# Mutating a minibinder against a GNAT family acetyltransferase

Target, a GNAT family acetyltransferase from Bacillaceae: MKWTIDEQDFSWRLAEASDLDSVLSLLQQAGRWLQTKNTTQWDYYVTDLQGNTAEVKESINRHHTYILESGRKAIASITLDDSPSEWDYSIWGEKAIEVPALYVHRMVVHRDYAGKNIGGRLMEWAREVAKEKGKKCIRFDCLASNSGLNQYYQKRYRRVGIANVYGQHSKYEISL

Starting binder, 64 residues: MKSPRQQVKEDFKWLFTVRLTGEIKRKAKTKEEAFEFALKEARKVYGDEEAFELVKDILKNVKL

Structure prediction before any mutation:
Amino acid sequence: MKWTIDEQDFSWRLAEASDLDSVLSLLQQAGRWLQTKNTTQWDYYVTDLQGNTAEVKESINRHHTYILESGRKAIASITLDDSPSEWDYSIWGEKAIEVPALYVHRMVVHRDYAGKNIGGRLMEWAREVAKEKGKKCIRFDCLASNSGLNQYYQKRYRRVGIANVYGQHSKYEISL
Amino acid sequence: MKSPRQQVKEDFKWLFTVRLTGEIKRKAKTKEEAFEFALKEARKVYGDEEAFELVKDILKNVKL
């Protein structure tokens, strides 16, 4: 699948095992940037990348992770789970069972490509995936302390609550 | 330091192990029955390799 933004061509595809280091690099870059923003979101990708590789690798191996490329450079990644993980059950409780949802995790954009609305476009694409899979909504969460991201999300999406699961997490839901 | 997601995954694995151990003790009379039952249950949740290792670890400590 291909995008053109500001006369620059991008393409996206399922991530493969060989993309693991590229996806981890995007998360670590974002984590380093977030350390300047008075939040601990994704600190563990900075302080202990190797100890936190397994969740990313598993998502790639299950074909749930997508990578956006400009040429050969990975510039964004997003993970779409079509069934709730242990995390999603902890955050959503029985609503994870009762409502078929698409769960968005680790949506990350390379810092040099910030401000081009790539995150918004990825979310619009996720809505189309959710519709194709017969889901009723899209769900995602982030640390409540990530004030910049929460302000961005609340202008665009509905915050439906906060869950306290190893920190307070804002919960968002997009009805389809 | 482990991510919250990894911590939740470990919590669920521990709870699953505790519950499965209790069920083995109640339902199985031989090690063969325990292994077959436990592996069937673990495969509902985990991939084949992880399920096998988990069941092997559980059965090290179960006396029948």

The site combined aromatic target residues (Y44, W87, Y89, Y166) with many acidic ones (including E55, E58, E86, E94 and D141). The starting binder met it with its N-terminus and first helix. Binder P4 and V8 lay against target W87 and Y166, while binder R5 and K9 formed salt bridges with target D141 and E58, respectively. All structures and binding effects here came from computation rather than experiment.

Each design added mutations to the template, meaning the best binder up to that point, and was compared with it.

1. Q7R/V8T/F12H was predicted to weaken binding, so the starting binder remained the template. No reliable complex emerged. V8 had touched target E86, W87 and Y166, and threonine's hydroxyl may have suited that largely aromatic patch poorly, though Q7 and F12 had made contacts too.

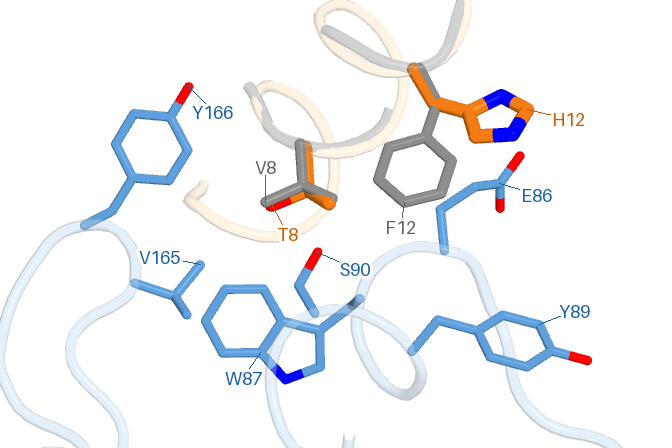
V8T and F12H near target E86, W87 and Y166, with old side chains gray, new ones orange and target residues blue. These views use one predicted model apiece and draw its polar contacts as dashes; the description keeps to bonds found in a majority of the models.

2. Q7L/T21I/E41R/K44V made predicted binding much stronger and became the template. The second helix joined the interface: R41 formed a salt bridge with target E94, which glutamate would have repelled, and V44 found nonpolar partners in target P84 and I97. Binder F12, F16 and R19 gained contact with target Y89. L7 kept glutamine's contact with target Y166, and I21 stayed off the interface. These mutations came together, so none earned sole credit.

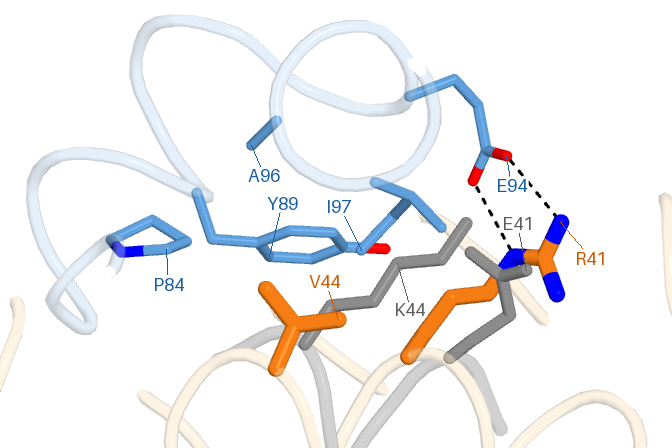
K44V and E41R near target P84, E94 and I97, with the old binder laid onto the new pose.

3. F16V/R41K had a large negative predicted effect. The short valine no longer reached target Y89, and neither did binder F12 or R19. Lysine lost arginine's contacts with target E94 and I97, suggesting that positive charge alone did not secure them.

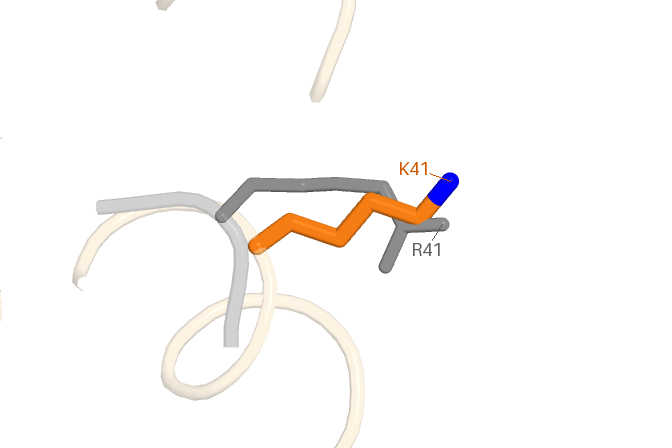
R41K, with the old binder laid onto the new pose and no target residue close enough to draw.

4. With S3A/R5K/L15K/L20G, predicted binding was much weaker. The binder could not be placed with confidence. R5 had paired with target E55 and D141 and hydrogen-bonded to H105, a network lysine might not sustain. Glycine may also have loosened the first helix.

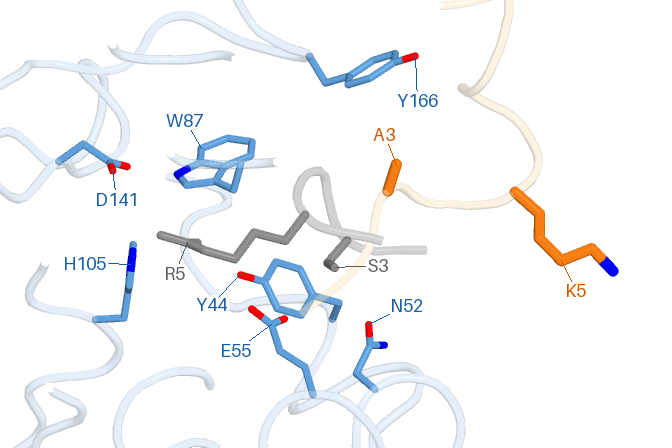
R5K and S3A near target Y44, E55 and D141, with the variant laid onto the earlier pose.

5. F12R/R19Q/K40D was predicted to weaken binding greatly. R12 still touched target E86 and Y89, but Q19 lost arginine's contact with Y89 and its hydrogen bond to the target S90 backbone. Binder R41 also lost its salt bridge, perhaps disturbed by the new acid beside it.

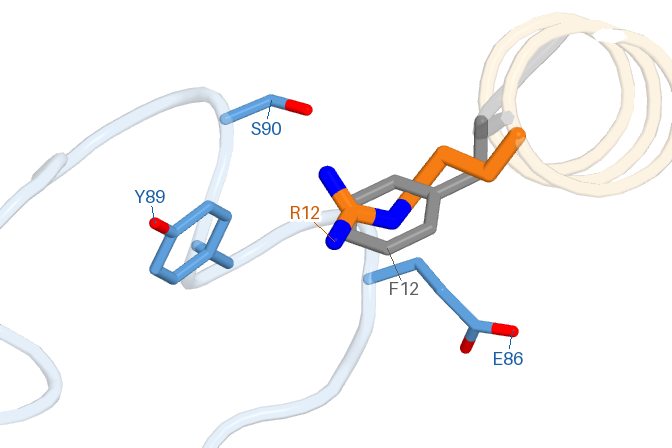
F12R near target E86, Y89 and S90.

6. The predicted effect of M1N/P4E/R5I/D11Y was strongly negative. With no dependable binding mode, the cause was open to inference. Glutamate replaced a proline nestled among target Y44, W87 and Y166, and isoleucine could make none of R5's polar interactions.

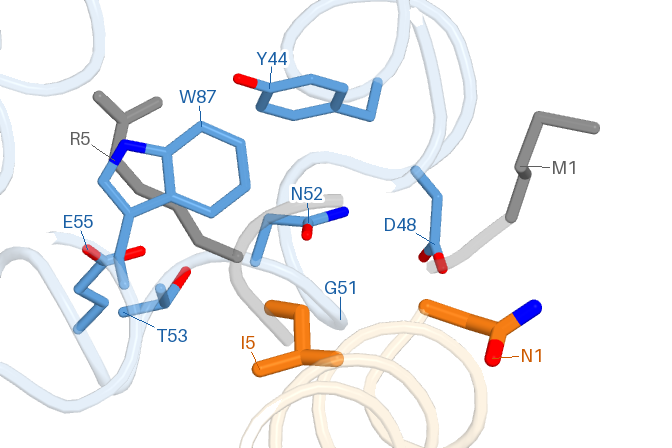
R5I and M1N near target D48, N52 and E55, with the variant laid onto the earlier pose.

7. D11E/F12L/L20R/R41K also gave much weaker predicted binding. The binder's placement became uncertain. Leucine removed the ring beside target E86 and Y89, and lysine again replaced the arginine paired with target E94. Either could have contributed.

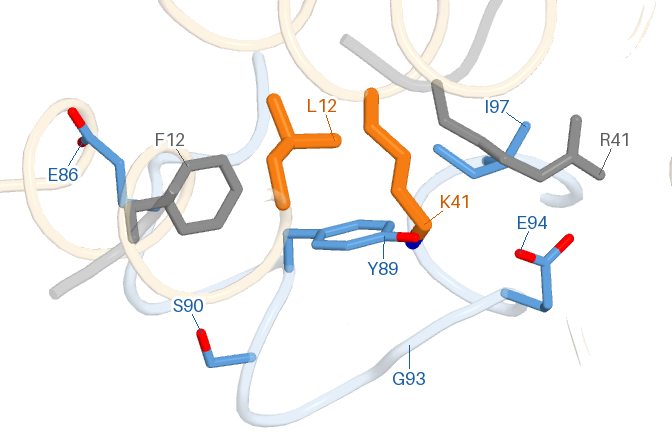
R41K and F12L near target Y89, E94 and I97, with the variant laid onto the earlier pose.

8. S3H/K9M/L15Q was predicted to weaken binding sharply. No convincing arrangement was found. Neutral methionine could not keep K9's salt bridge to target E58, and histidine may have been too bulky where S3 sat against target Y44 and N52.

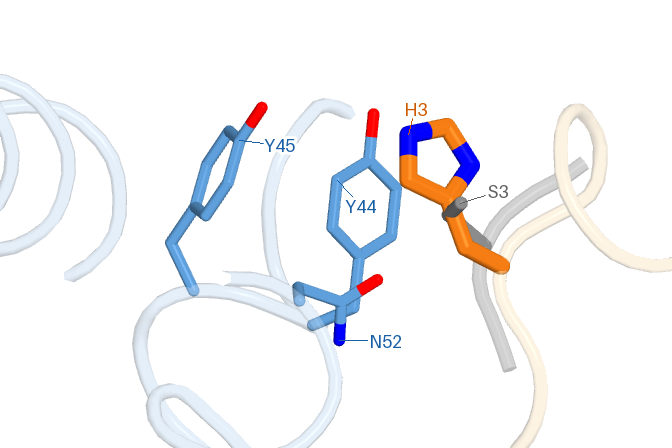
S3H near target Y44 and N52.

9. For M1E/R5K/V8I, predicted binding was much weaker. E1 preserved the backbone hydrogen bonds to target D48 and N52, and I8 added a contact with target S90. K5 still reached target W87 and H105 but lost both salt bridges, plausibly because its single amino group could not span partners as arginine's broad guanidinium did.

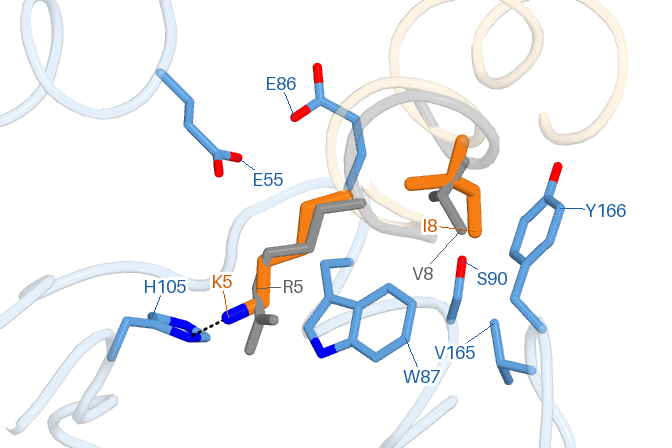
R5K and V8I near target E55, W87 and Y166.

10. R5F/F16M/E23A/R41Q had a strongly negative predicted effect. F5 rested against target W87 and H105 without arginine's hydrogen bond or salt bridges, while M16 and Q41 lost touch with the target. Removing two positive charges probably suited this acidic surface badly.

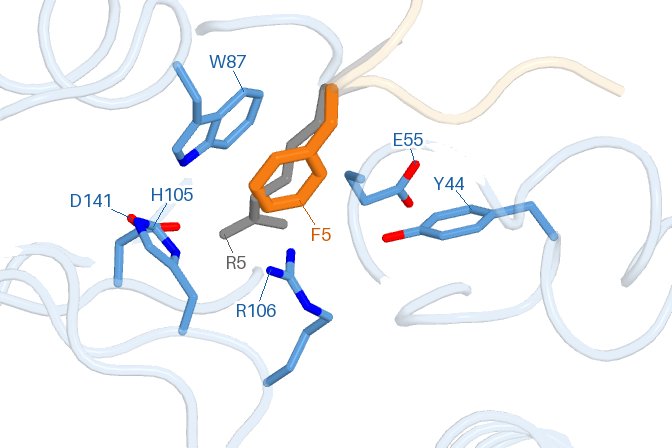
R5F near target E55, W87 and H105.

11. R5N/L20V/E23Q/R41F was predicted to weaken binding by a large margin. N5 reached only target E55. F41 lay against target Y89, E94 and I97, and Q23 hydrogen-bonded to E94, but these contacts apparently did not replace the two arginines' salt bridges.

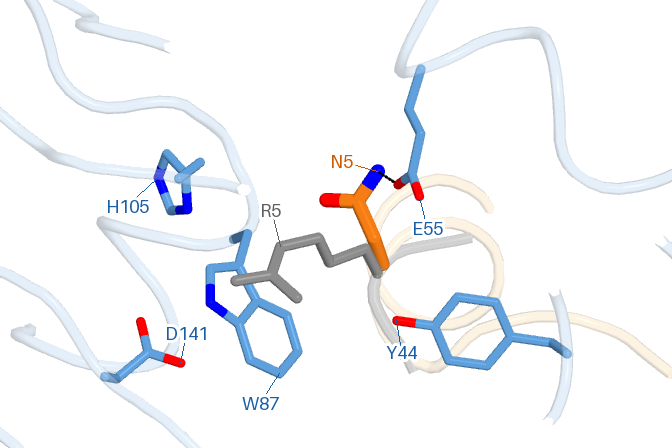
R5N near target E55, W87 and D141.

12. D11H/L15I/L54V was predicted to strengthen binding and was carried forward as the template. H11 only grazed target Y166, to which aspartate had hydrogen-bonded, I15 brushed target S90, and V54 lay outside the interface. Binder V8, R19 and E23 gained contacts with target S90, Y89 and E94, respectively, while N-terminal backbone hydrogen bonds disappeared. These mixed changes did not clearly explain the gain, although shedding a negative charge may have helped.

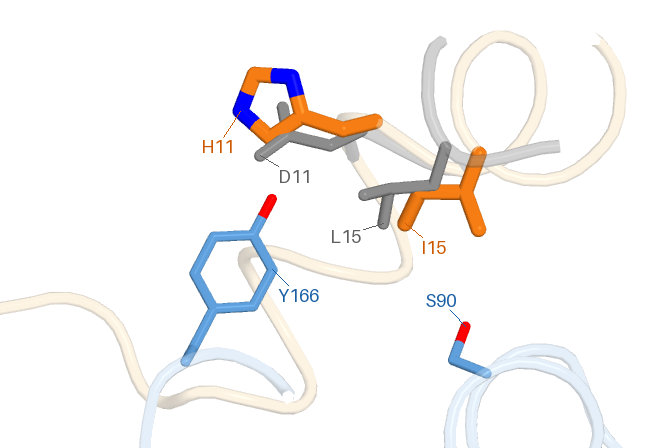
D11H and L15I near target S90 and Y166.

13. R5K/F12M/F16I left predicted binding much weaker. K5 lost the salt bridge to target E55 and the hydrogen bond to H105. M12 gave up target Y89, although I16 touched both it and E86. Lysine again seemed an incomplete substitute for arginine.

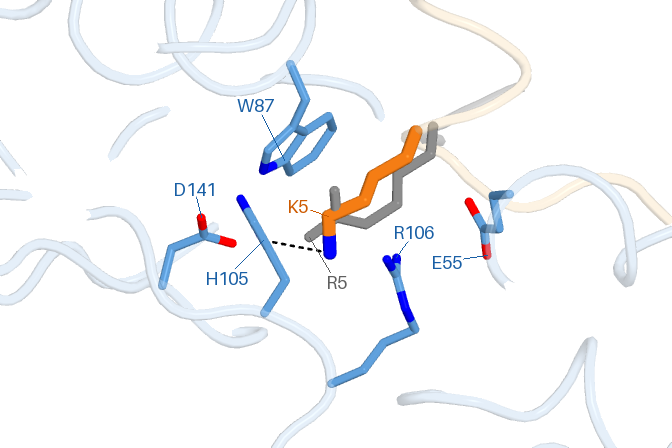
R5K near target E55, W87 and H105.

14. The predicted effect of F16M/Y46L was positive, and this design became the template. M16 kept the contact with target Y89, and binder V45 gained one with target E86. Neither residue at loop position 46 engaged the target consistently, so the reason was unclear. F16M had also appeared in design 10, a reminder that a grouped result cannot judge each mutation.

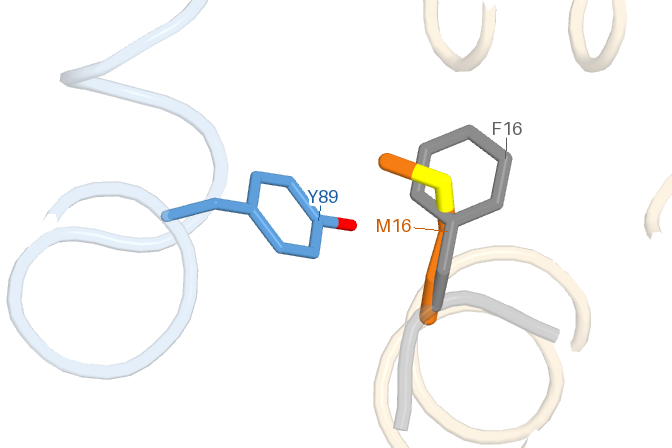
F16M beside target Y89.

15. M16F/I21T/V44K/L46Y was predicted to weaken binding greatly. All four restored starting residues. F16 still met target Y89, but K44 kept only target I97, losing P84, and binder V45 lost target E86 and Y89. A charged side chain probably fitted the nonpolar patch less well than valine.

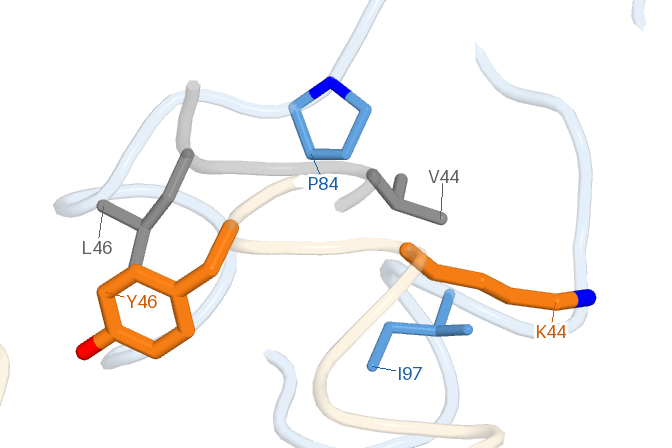
V44K and L46Y near target P84 and I97.

16. With F12Y/R19L/L20A, the predicted effect was strongly negative. The modelled complex was unreliable. Leucine could not supply R19's hydrogen bond to the target S90 backbone, and tyrosine's extra hydroxyl may have crowded target E86 and Y89.

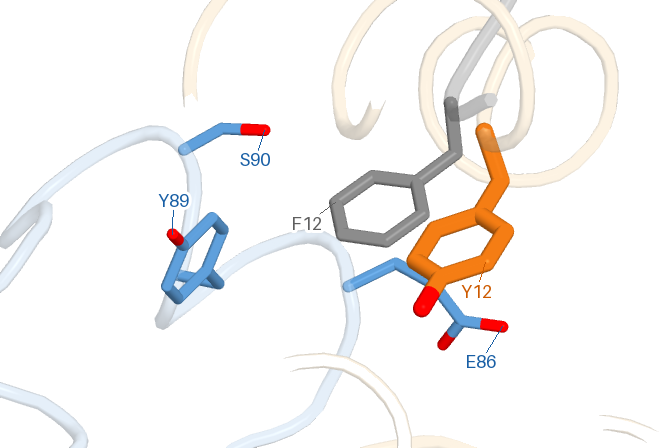
F12Y near target E86, Y89 and S90.

17. Predicted binding fell to a much weaker level with L7I/V8A/F12H/M16K. The binder found no well-defined position. All four original residues had touched target Y166 or Y89, so shrinking V8 and making positions 12 and 16 polar probably eroded the helix's nonpolar face.

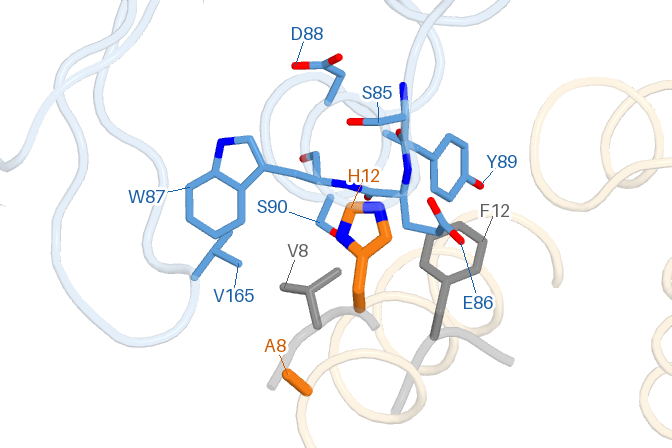
V8A and F12H near target E86, W87 and Y89, with the variant laid onto the earlier pose.

18. R5K/M16L/V44I was predicted to weaken binding substantially. Despite the conservative chemistry, no trustworthy placement emerged. This template's R5 had met target W87 and H105 without any salt bridge, hinting that arginine's shape mattered too, though the two nonpolar swaps could also have been responsible.

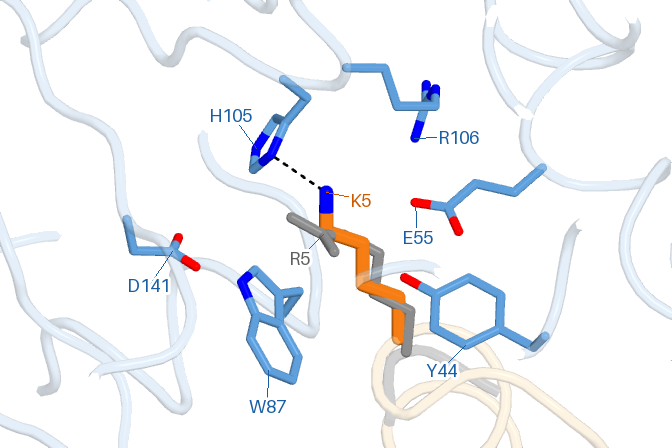
R5K near target W87, H105 and R106.

19. W14E/R43K left predicted binding about the same, and the template was retained. Neither position contacted the target consistently before or after, which probably explained the tolerance. Gains and losses elsewhere, including a new salt bridge from binder K27 to target E98, appeared to cancel.

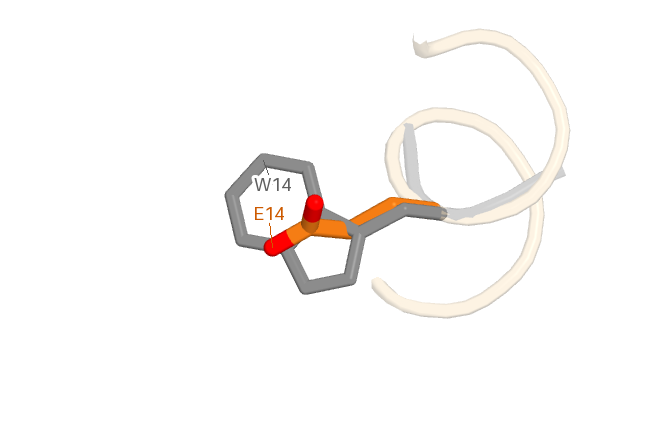
W14E, with no target residue close enough to draw.

Design 14 was the best overall, with a confidently modelled interface and much stronger predicted binding than the start. It carried Q7L/D11H/L15I/F16M/T21I/E41R/K44V/Y46L/L54V.

Final binder: MKSPRQLVKEHFKWIMTVRLIGEIKRKAKTKEEAFEFALKRARVVLGDEEAFEVVKDILKNVKL

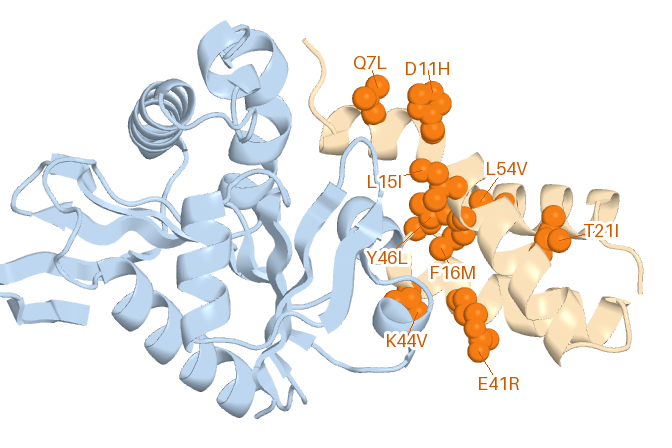
The whole final complex, with the target pale blue, the binder pale orange and side chains that differ from the start as orange spheres.

The predictions favored a first helix with a nonpolar face: binder P4, L7 and V8 against the target's Y44, W87 and Y166 patch, then F12 and M16 against target Y89. They favored a second helix that also reached the target, with valines at binder position 44 (target P84 and I97) and position 45 (target E86 and Y89).

Around these, the predictions favored a small S3 beside target N52, H11 beside target Y166, K9 paired with target E58, and three binder arginines: R5 at target W87 and H105, R19 at the target S90 backbone, and R41 at target E94. Every design that replaced one of those arginines had much weaker predicted binding, although none changed it alone. With the same caveat, the predictions argued against lysine at binder positions 5, 41 and 44, smaller or polar residues at position 8, and any of the tested replacements for F12.